Nanobody mutations at a helical site on an ESAT-6-like protein

A single tryptophan lay among the mostly polar and charged residues of the helical site examined here, on an ESAT-6-like protein from Oscillospiraceae. The binder was a nanobody (VHH). Nothing was measured experimentally; all structures and binding effects were computational predictions.

Target sequence: MAQFEIRPMEMEQTAREIDAKINEWQASVNRLYQYVSELDTMWEGDANDAFNKTFAADRSKYNSLANLMDEYKNAILKAAQEYKIADSESAKKISNT

Starting nanobody: QVQLQESGGGLVQAGDSLRLSCTTSGSTFSRLIMGWFRQAPGEEREFGASISQTGSTNYADSVKGRFTISRDNAKNTVYLQMNSLKAEDTAVYYCAAAYFYPGGHAELWDYWGQGTQVTVSS

The two are predicted to dock like this:
């Protein structure tokens, strides 16, 4: 049946797997931020201030990475939909000949 | 990039209710921690409320019990329901977002809307 439909379904499954991995990564990073927040309540002085500044700068890089991974996942979903449309157009041409 | 647009601000009377909305684009909304901050003239931006990816909420003491944050992932929208408004709630209200726990620290929220004015007259 429909061998032309297997590829979009595989692409969509891959996008779901990427989505799940992003969620796991976010949960792990959020756990680290909560841990760092607990440490901040125990630390005082210039070393703690320098650590917190560096850690805040790294957060921006993690936000950028999360956004890039989301865009990659969404690009896969868009390509899958375009593939389905192209297959439908080809099937119409064949049946009209 | 994440883009945020607030709406629903305006002039209301003390005791009234108002609902703010913030729509997102440029990313998967369900991955974002969403928040509302406010800024009165001459003051620093103040944390109001946040809602995590899983729906866990946090509120500043000054608004707890009167404000409710909620999210609708199907509409890519976060809401702030503001009840029992007081003159001291007058401020510009900002929508904010982050992928990772920022707490109530404005400097840790990386994506911001333009703000919507809420004015409460007595």
């Amino acid at each position: 049946m429909a061998q032309f439909e297997i590829r979009p379904m595989e692409m969509e499954q891959t996008a779901r797997e990427i989505d799940a991995k992003i969620n796991e990564w976010q949960a792990s990073v959020n756990r680290l931020y909560q841990y760092v927040s607990e440490l901040d309540t125990m630390w005082e002085g210039d070393a703690n201030d320098a650590f917190n500044k560096t850690f805040a700068a790294d957060r921006s890089k993690y936000n950028s990475l999360a956004n890039l991974m989301d865009e990659y996942k969404n690009a896969i979903l868009k390509a899958a939909q375009e593939y389905k449309i192209a297959d439908s157009e080809s099937a119409k041409k064949i049946s009209n000949t | 990039q994440v883009q945020l647009q607030e709406s629903g601000g305006g002039l209301v009377q003390a005791g009234d209710s108002l609902r703010l909305s913030c729509t997102t684009s440029g990313s998967t909304f369900s991955r974002l921690i969403m928040g509302w901050f406010r800024q009165a003239p001459g003051e620093e931006r103040e944390f109001g409320a946040s809602i995590s990816q899983t729906g866990s909420t946090n509120y500043a003491d000054s608004v707890k019990g009167r404000f409710t944050i909620s999210r609708d992932n199907a509409k890519n929208t976060v809401y702030l329901q503001m009840n029992s408004l007081k003159a001291e709630d007058t401020a510009v209200y900002y929508c904010a977002a982050a992928y990772f726990y920022p707490g109530g620290h404005a400097e840790l929220w990386d994506y911001w809307g333009q703000g919507t004015q809420v004015t409460v007259s007595s």

Residues were numbered sequentially along each chain, rather than by an antibody convention. All mutations were in the binder, and each mutant was built from the best design so far. The starting design had no reliably modelled position on the target.

1. The binder with R31->K in CDR1 and F100->Q in CDR3 was predicted to bind less avidly than the starting design. The pair kept a positive charge but exchanged an aromatic ring for a polar amide. Neither design docked convincingly, so contacts could not explain the decline.

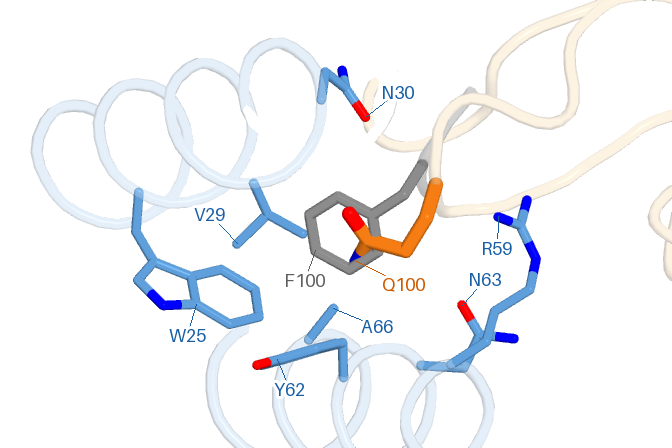
F100->Q near target W25, V29 and Y62, with the old side chain gray, the new one orange and target residues blue. In every panel, a dashed line is a polar contact in that particular model; a bond that most other predictions lack is treated as absent in the text.

2. S27->T in CDR1, with F100->K and Y101->Q in CDR3, reduced predicted binding. Two adjacent rings gave way to flexible, hydrophilic side chains, and the binding mode remained unresolved.

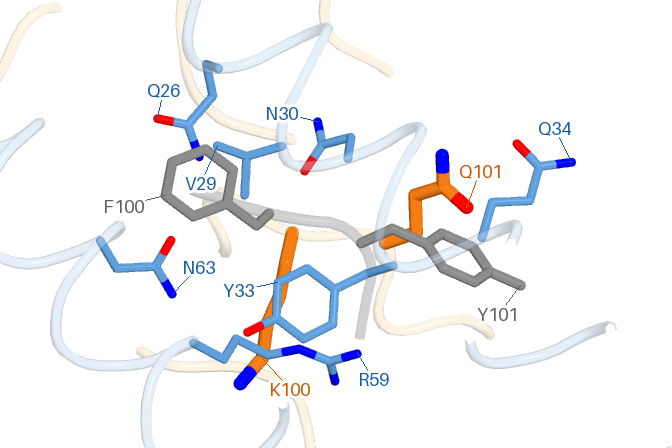
F100->K and Y101->Q near target V29, N30 and Y33.

3. Relative to the starting design, the CDR3 mutant Y99->F, F100->Y, D110->N was expected to bind worse. It moved a hydroxyl between neighbouring rings and removed a negative charge, again without a dependable model of the complex.

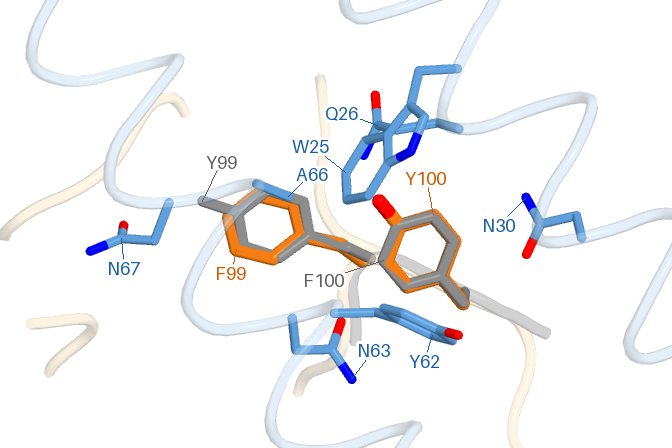
F100->Y and Y99->F near target W25, Y62 and N67.

4. According to the prediction, the L108->I variant bound about as well as the starting design. This CDR3 mutation only shifted a hydrophobic branch and left the docking uncertain. The starting design was retained.

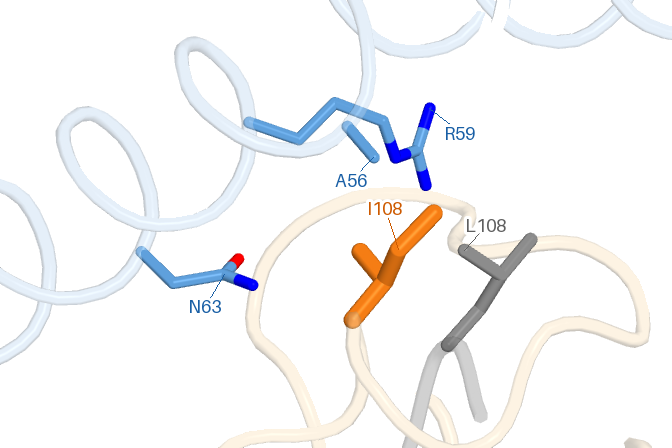
L108->I near target A56, R59 and N63.

5. Predicted binding with D110->S in CDR3 improved greatly. The nanobody now took up a defined position, with S110 packed against target N63 and hydrogen-bonded to it. A small, neutral side chain may have fitted there more easily than a carboxylate, which is costly to strip of water. This mutant became the best design so far.

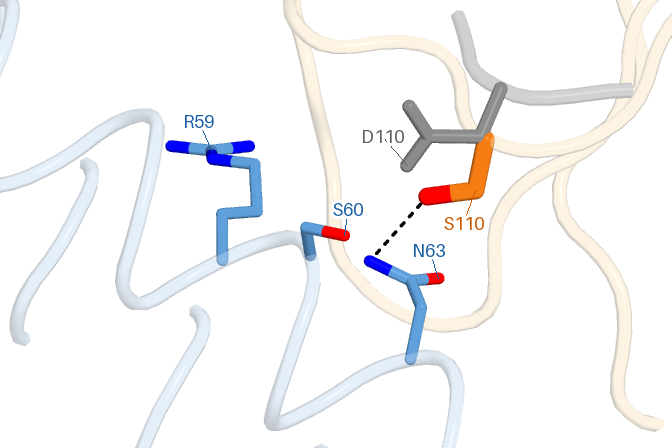
D110->S near target R59, S60 and N63.

6. The binder with T28->Q in CDR1, Q53->H in CDR2 and F100->E in CDR3 was predicted to bind less avidly than the best design so far. Binder T28 had hydrogen-bonded to target D70, K73 and N74, whereas glutamine bonded only to K73 and rested against D70. Binder F100 had lain against target W25, Q26, V29, Y33, Y62, N63 and A66; glutamate reached just N30, Y33 and Y62. H53 packed against target Q26, which Q53 had only grazed. Placing a charge in a largely hydrophobic patch was a plausible cost, as was losing the threonine's bonds.

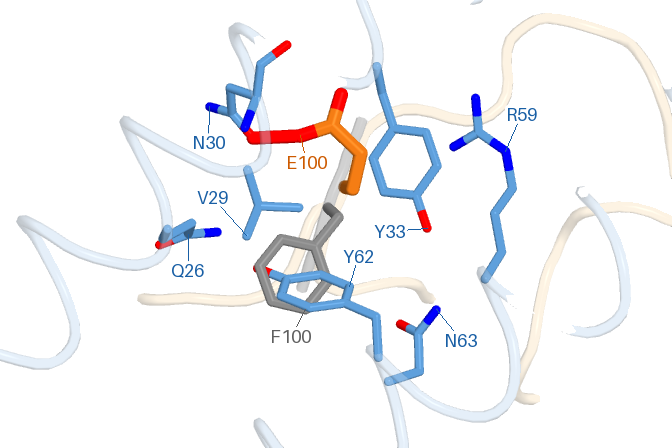
F100->E near target V29, Y33 and Y62.

7. R31->K, L108->E and S110->A together boosted predicted binding. Binder R31 had formed salt bridges with target D19 and D70 but lay close to the like charge of target K73. Lysine gave up the D70 bridge and avoided K73, while keeping the D19 bridge, the packing on I22 and hydrogen bonds to N23 and Q26. Binder E108 still packed against target R59 but no longer A56. A110 stayed against target N63 without serine's hydrogen bond, which was evidently dispensable, and the binder's G26 backbone gained a bond to target N67. Relief of repulsion may have helped, although no mutation was isolated. All three were carried forward.

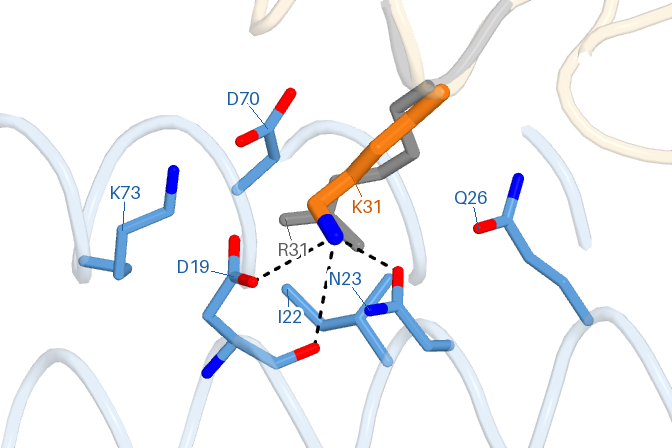
R31->K near target D19, N23, D70 and K73.

8. Relative to the best design so far, S56->G was expected to bind about the same. Neither residue at this CDR2 position made lasting contact with the target, consistent with the lack of effect. Serine was kept.

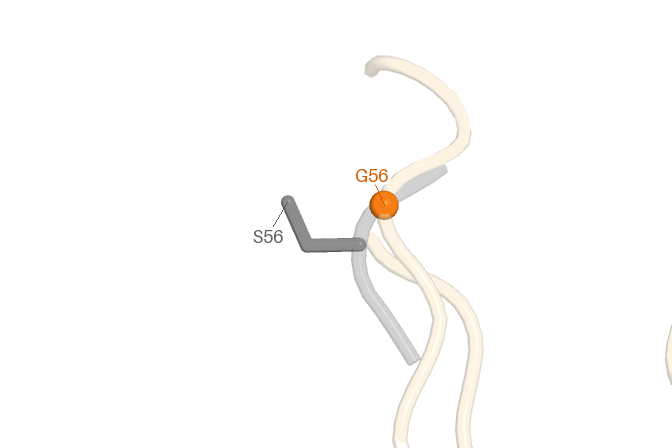
S56->G, with no target residue close enough to be drawn.

9. According to the prediction, the S27->I, Y111->Q variant bound far worse than the best design so far. Isoleucine put a hydrophobic group against target D70, which serine had only brushed. In CDR3, Y111 had packed against target N63 and hydrogen-bonded to its backbone, whereas glutamine merely skimmed N67. Binder Q1 and G26 also lost their backbone bonds to target N67. A new salt bridge between binder E108 and target R59 did not compensate.

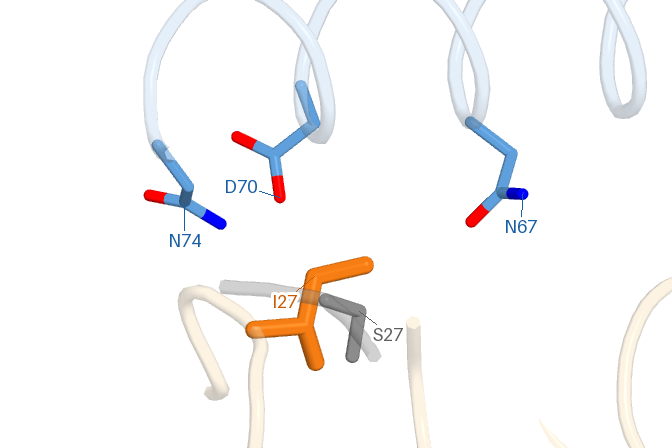
S27->I near target N67, D70 and N74.

10. Predicted binding with K31->R, Y99->S and A110->D worsened sharply, and the complex could no longer be modelled with confidence. Binder Y99 had packed against target A66, N67 and D70 and hydrogen-bonded to the latter two, a reach that serine lacked. Aspartate also returned to position 110, where its earlier replacement had established the binding mode. Either change could have contributed, as could the arginine.

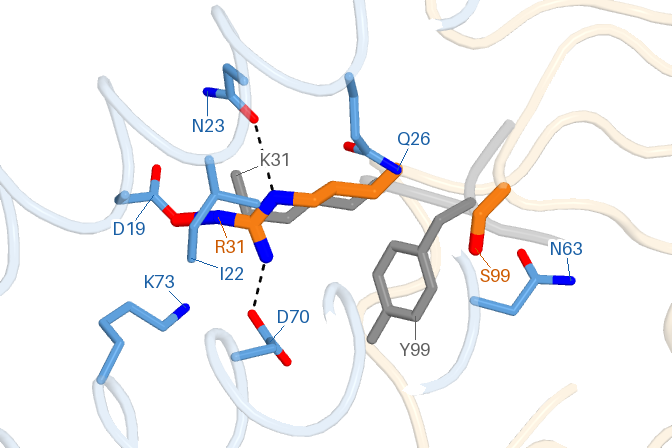
K31->R and Y99->S near target D19, N63, D70 and K73.

11. The binder with S27->N and P102->T was predicted to bind much less avidly than the best design so far. Both positions stayed peripheral, 27 near target D70 and N74, and 102 near R59. Elsewhere, binder T28 traded its hydrogen bonds to target D70 for packing, G26 lost its bond to target N67, and Y101 gained contact with target Y33 and Q34. Removing proline may have loosened CDR3, but the direct contacts explained little.

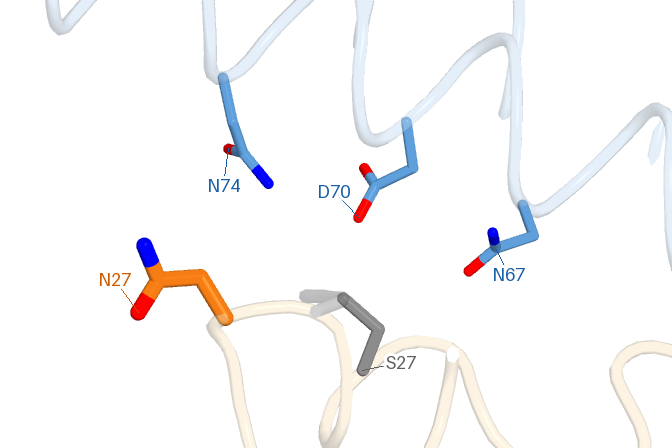
S27->N near target N67, D70 and N74.

12. K31->R, Y99->F and F100->L together strongly reduced predicted binding. Arginine again bridged target D19 and D70 while approaching K73. Lacking the hydroxyl, F99 lost the side-chain hydrogen bonds to target N67 and D70. L100 kept target V29, Y62 and N63 but lost W25, Q26, Y33 and A66, suggesting that leucine was too small to cover the patch. The individual costs could not be separated.

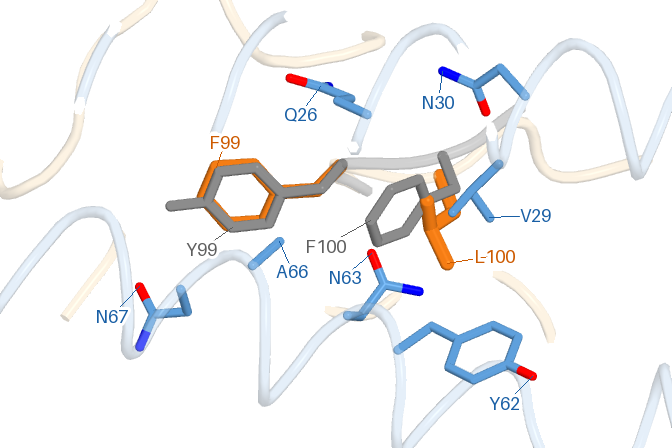
F100->L and Y99->F near target V29, Y62, A66 and N67.

13. Relative to the best design so far, E108->D was expected to bind about equally well. Aspartate kept the packing against target R59 and added a salt bridge to it. Competition from water may have left that ion pair worth little. Glutamate was retained.

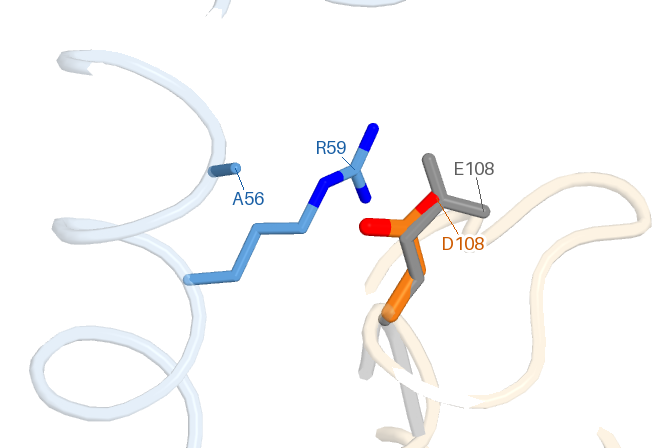
E108->D near target A56 and R59.

14. According to the prediction, the K31->H, Y111->W variant bound much like the best design so far. Histidine lost the salt bridge to target D19, but packed against D19, I22 and D70 and hydrogen-bonded to N23 and D70. Tryptophan lost tyrosine's bond to the target N63 backbone but covered both N63 and N67. Gains and losses may have balanced. The bonds from binder Q1 and G26 to target N67 also disappeared, suggesting that they were not essential. Neither mutation was kept.

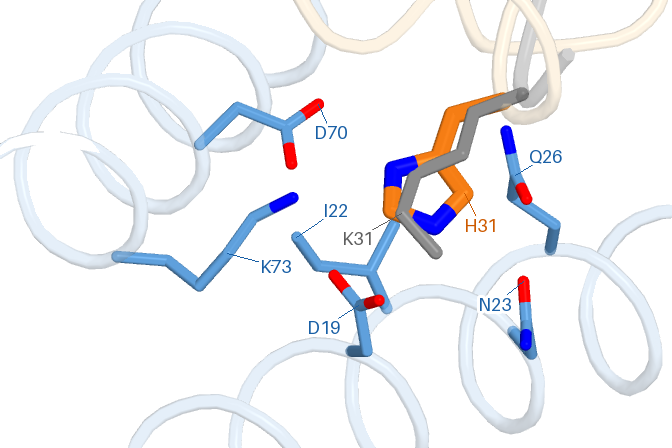
K31->H near target D19, I22, N23 and D70.

15. Predicted binding with S27->M, K31->R and A110->S fell steeply. Methionine made only glancing contact with target N67, arginine again lay near target K73, and serine regained its hydrogen bond to target N63. Binder Q1 lost its backbone bonds to target N67 and E71, and G26 its bond to N67. Both R31 and S110 had belonged to an earlier docked design, so the bulkier residue at 27 was a suspect, though an unconfirmed one.

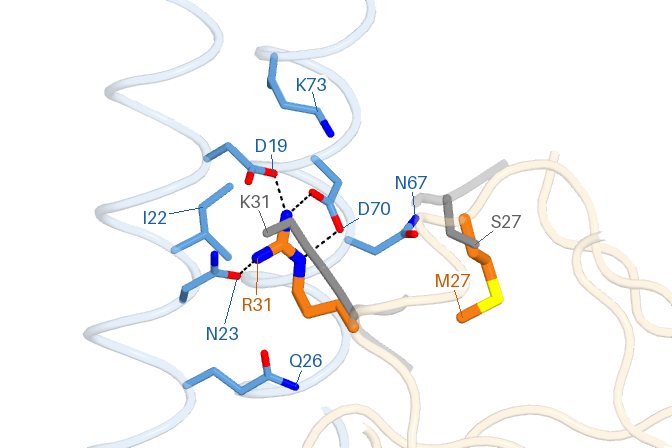
K31->R and S27->M near target D19, N67, D70 and K73.

16. The binder with S52->N in CDR2 and Y101->N in CDR3 was predicted to bind more avidly than the best design so far. Position 52 had no persistent target contact before or after. Binder N101 preserved tyrosine's backbone hydrogen bonds to target N30 and R59 and its packing against N30, and added a side-chain hydrogen bond to N30. This pairing of amides was the likelier source of the gain, although it was not tested alone. Both mutations were kept.

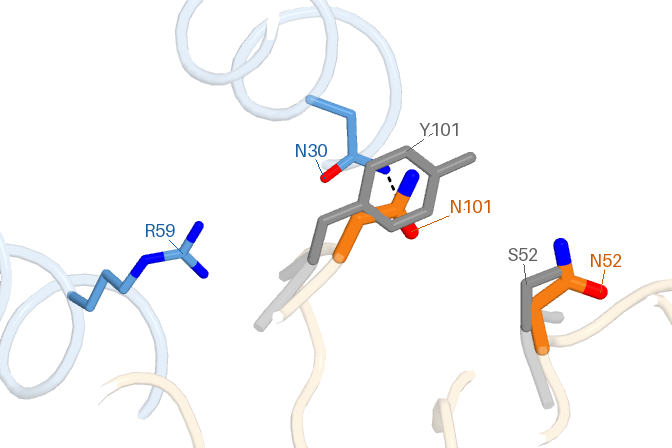
Y101->N and S52->N, with target N30 and R59.

Mutant 16 was the best design overall, differing from the start by R31->K, S52->N, Y101->N, L108->E and D110->A. It was predicted to bind far better than the starting design, with moderate confidence in the modelled interface.

Final nanobody: QVQLQESGGGLVQAGDSLRLSCTTSGSTFSKLIMGWFRQAPGEEREFGASINQTGSTNYADSVKGRFTISRDNAKNTVYLQMNSLKAEDTAVYYCAAAYFNPGGHAEEWAYWGQGTQVTVSS

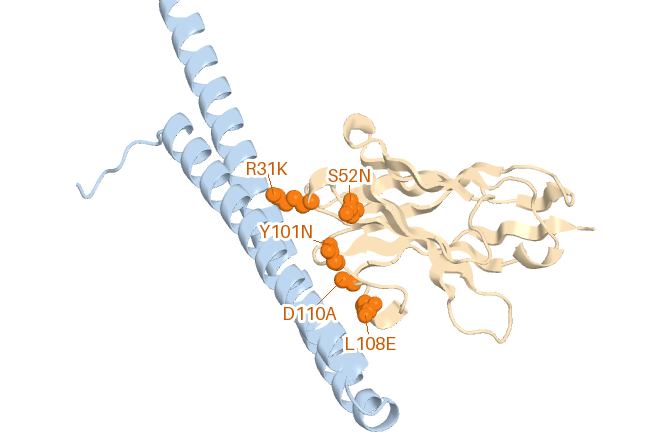
The final complex, with the target pale blue, the binder pale orange and side chains that differ from the start shown as orange spheres.

The predictions favored an interface carried by CDR3 and CDR1. At its centre, binder F100 covered the target patch around W25, V29, Y33 and Y62, flanked by Y99, whose ring and hydroxyl suited target N67 and D70, and N101, an amide partner for target N30. Beside target N63, the models preferred a small, neutral alanine or serine at binder 110 and an aromatic residue at 111. In CDR1 they favored threonine at 28 for target D70, K73 and N74, and lysine at 31 for target D19 and N23, with histidine tolerated alongside W111. An added salt bridge to target R59 brought no predicted gain.

The clearest feature to avoid was aspartate at binder 110. The predictions also disfavored enlarging S27, replacing Y99, F100 or P102, and restoring arginine at 31 near target K73, although those mutations were only tested in combination.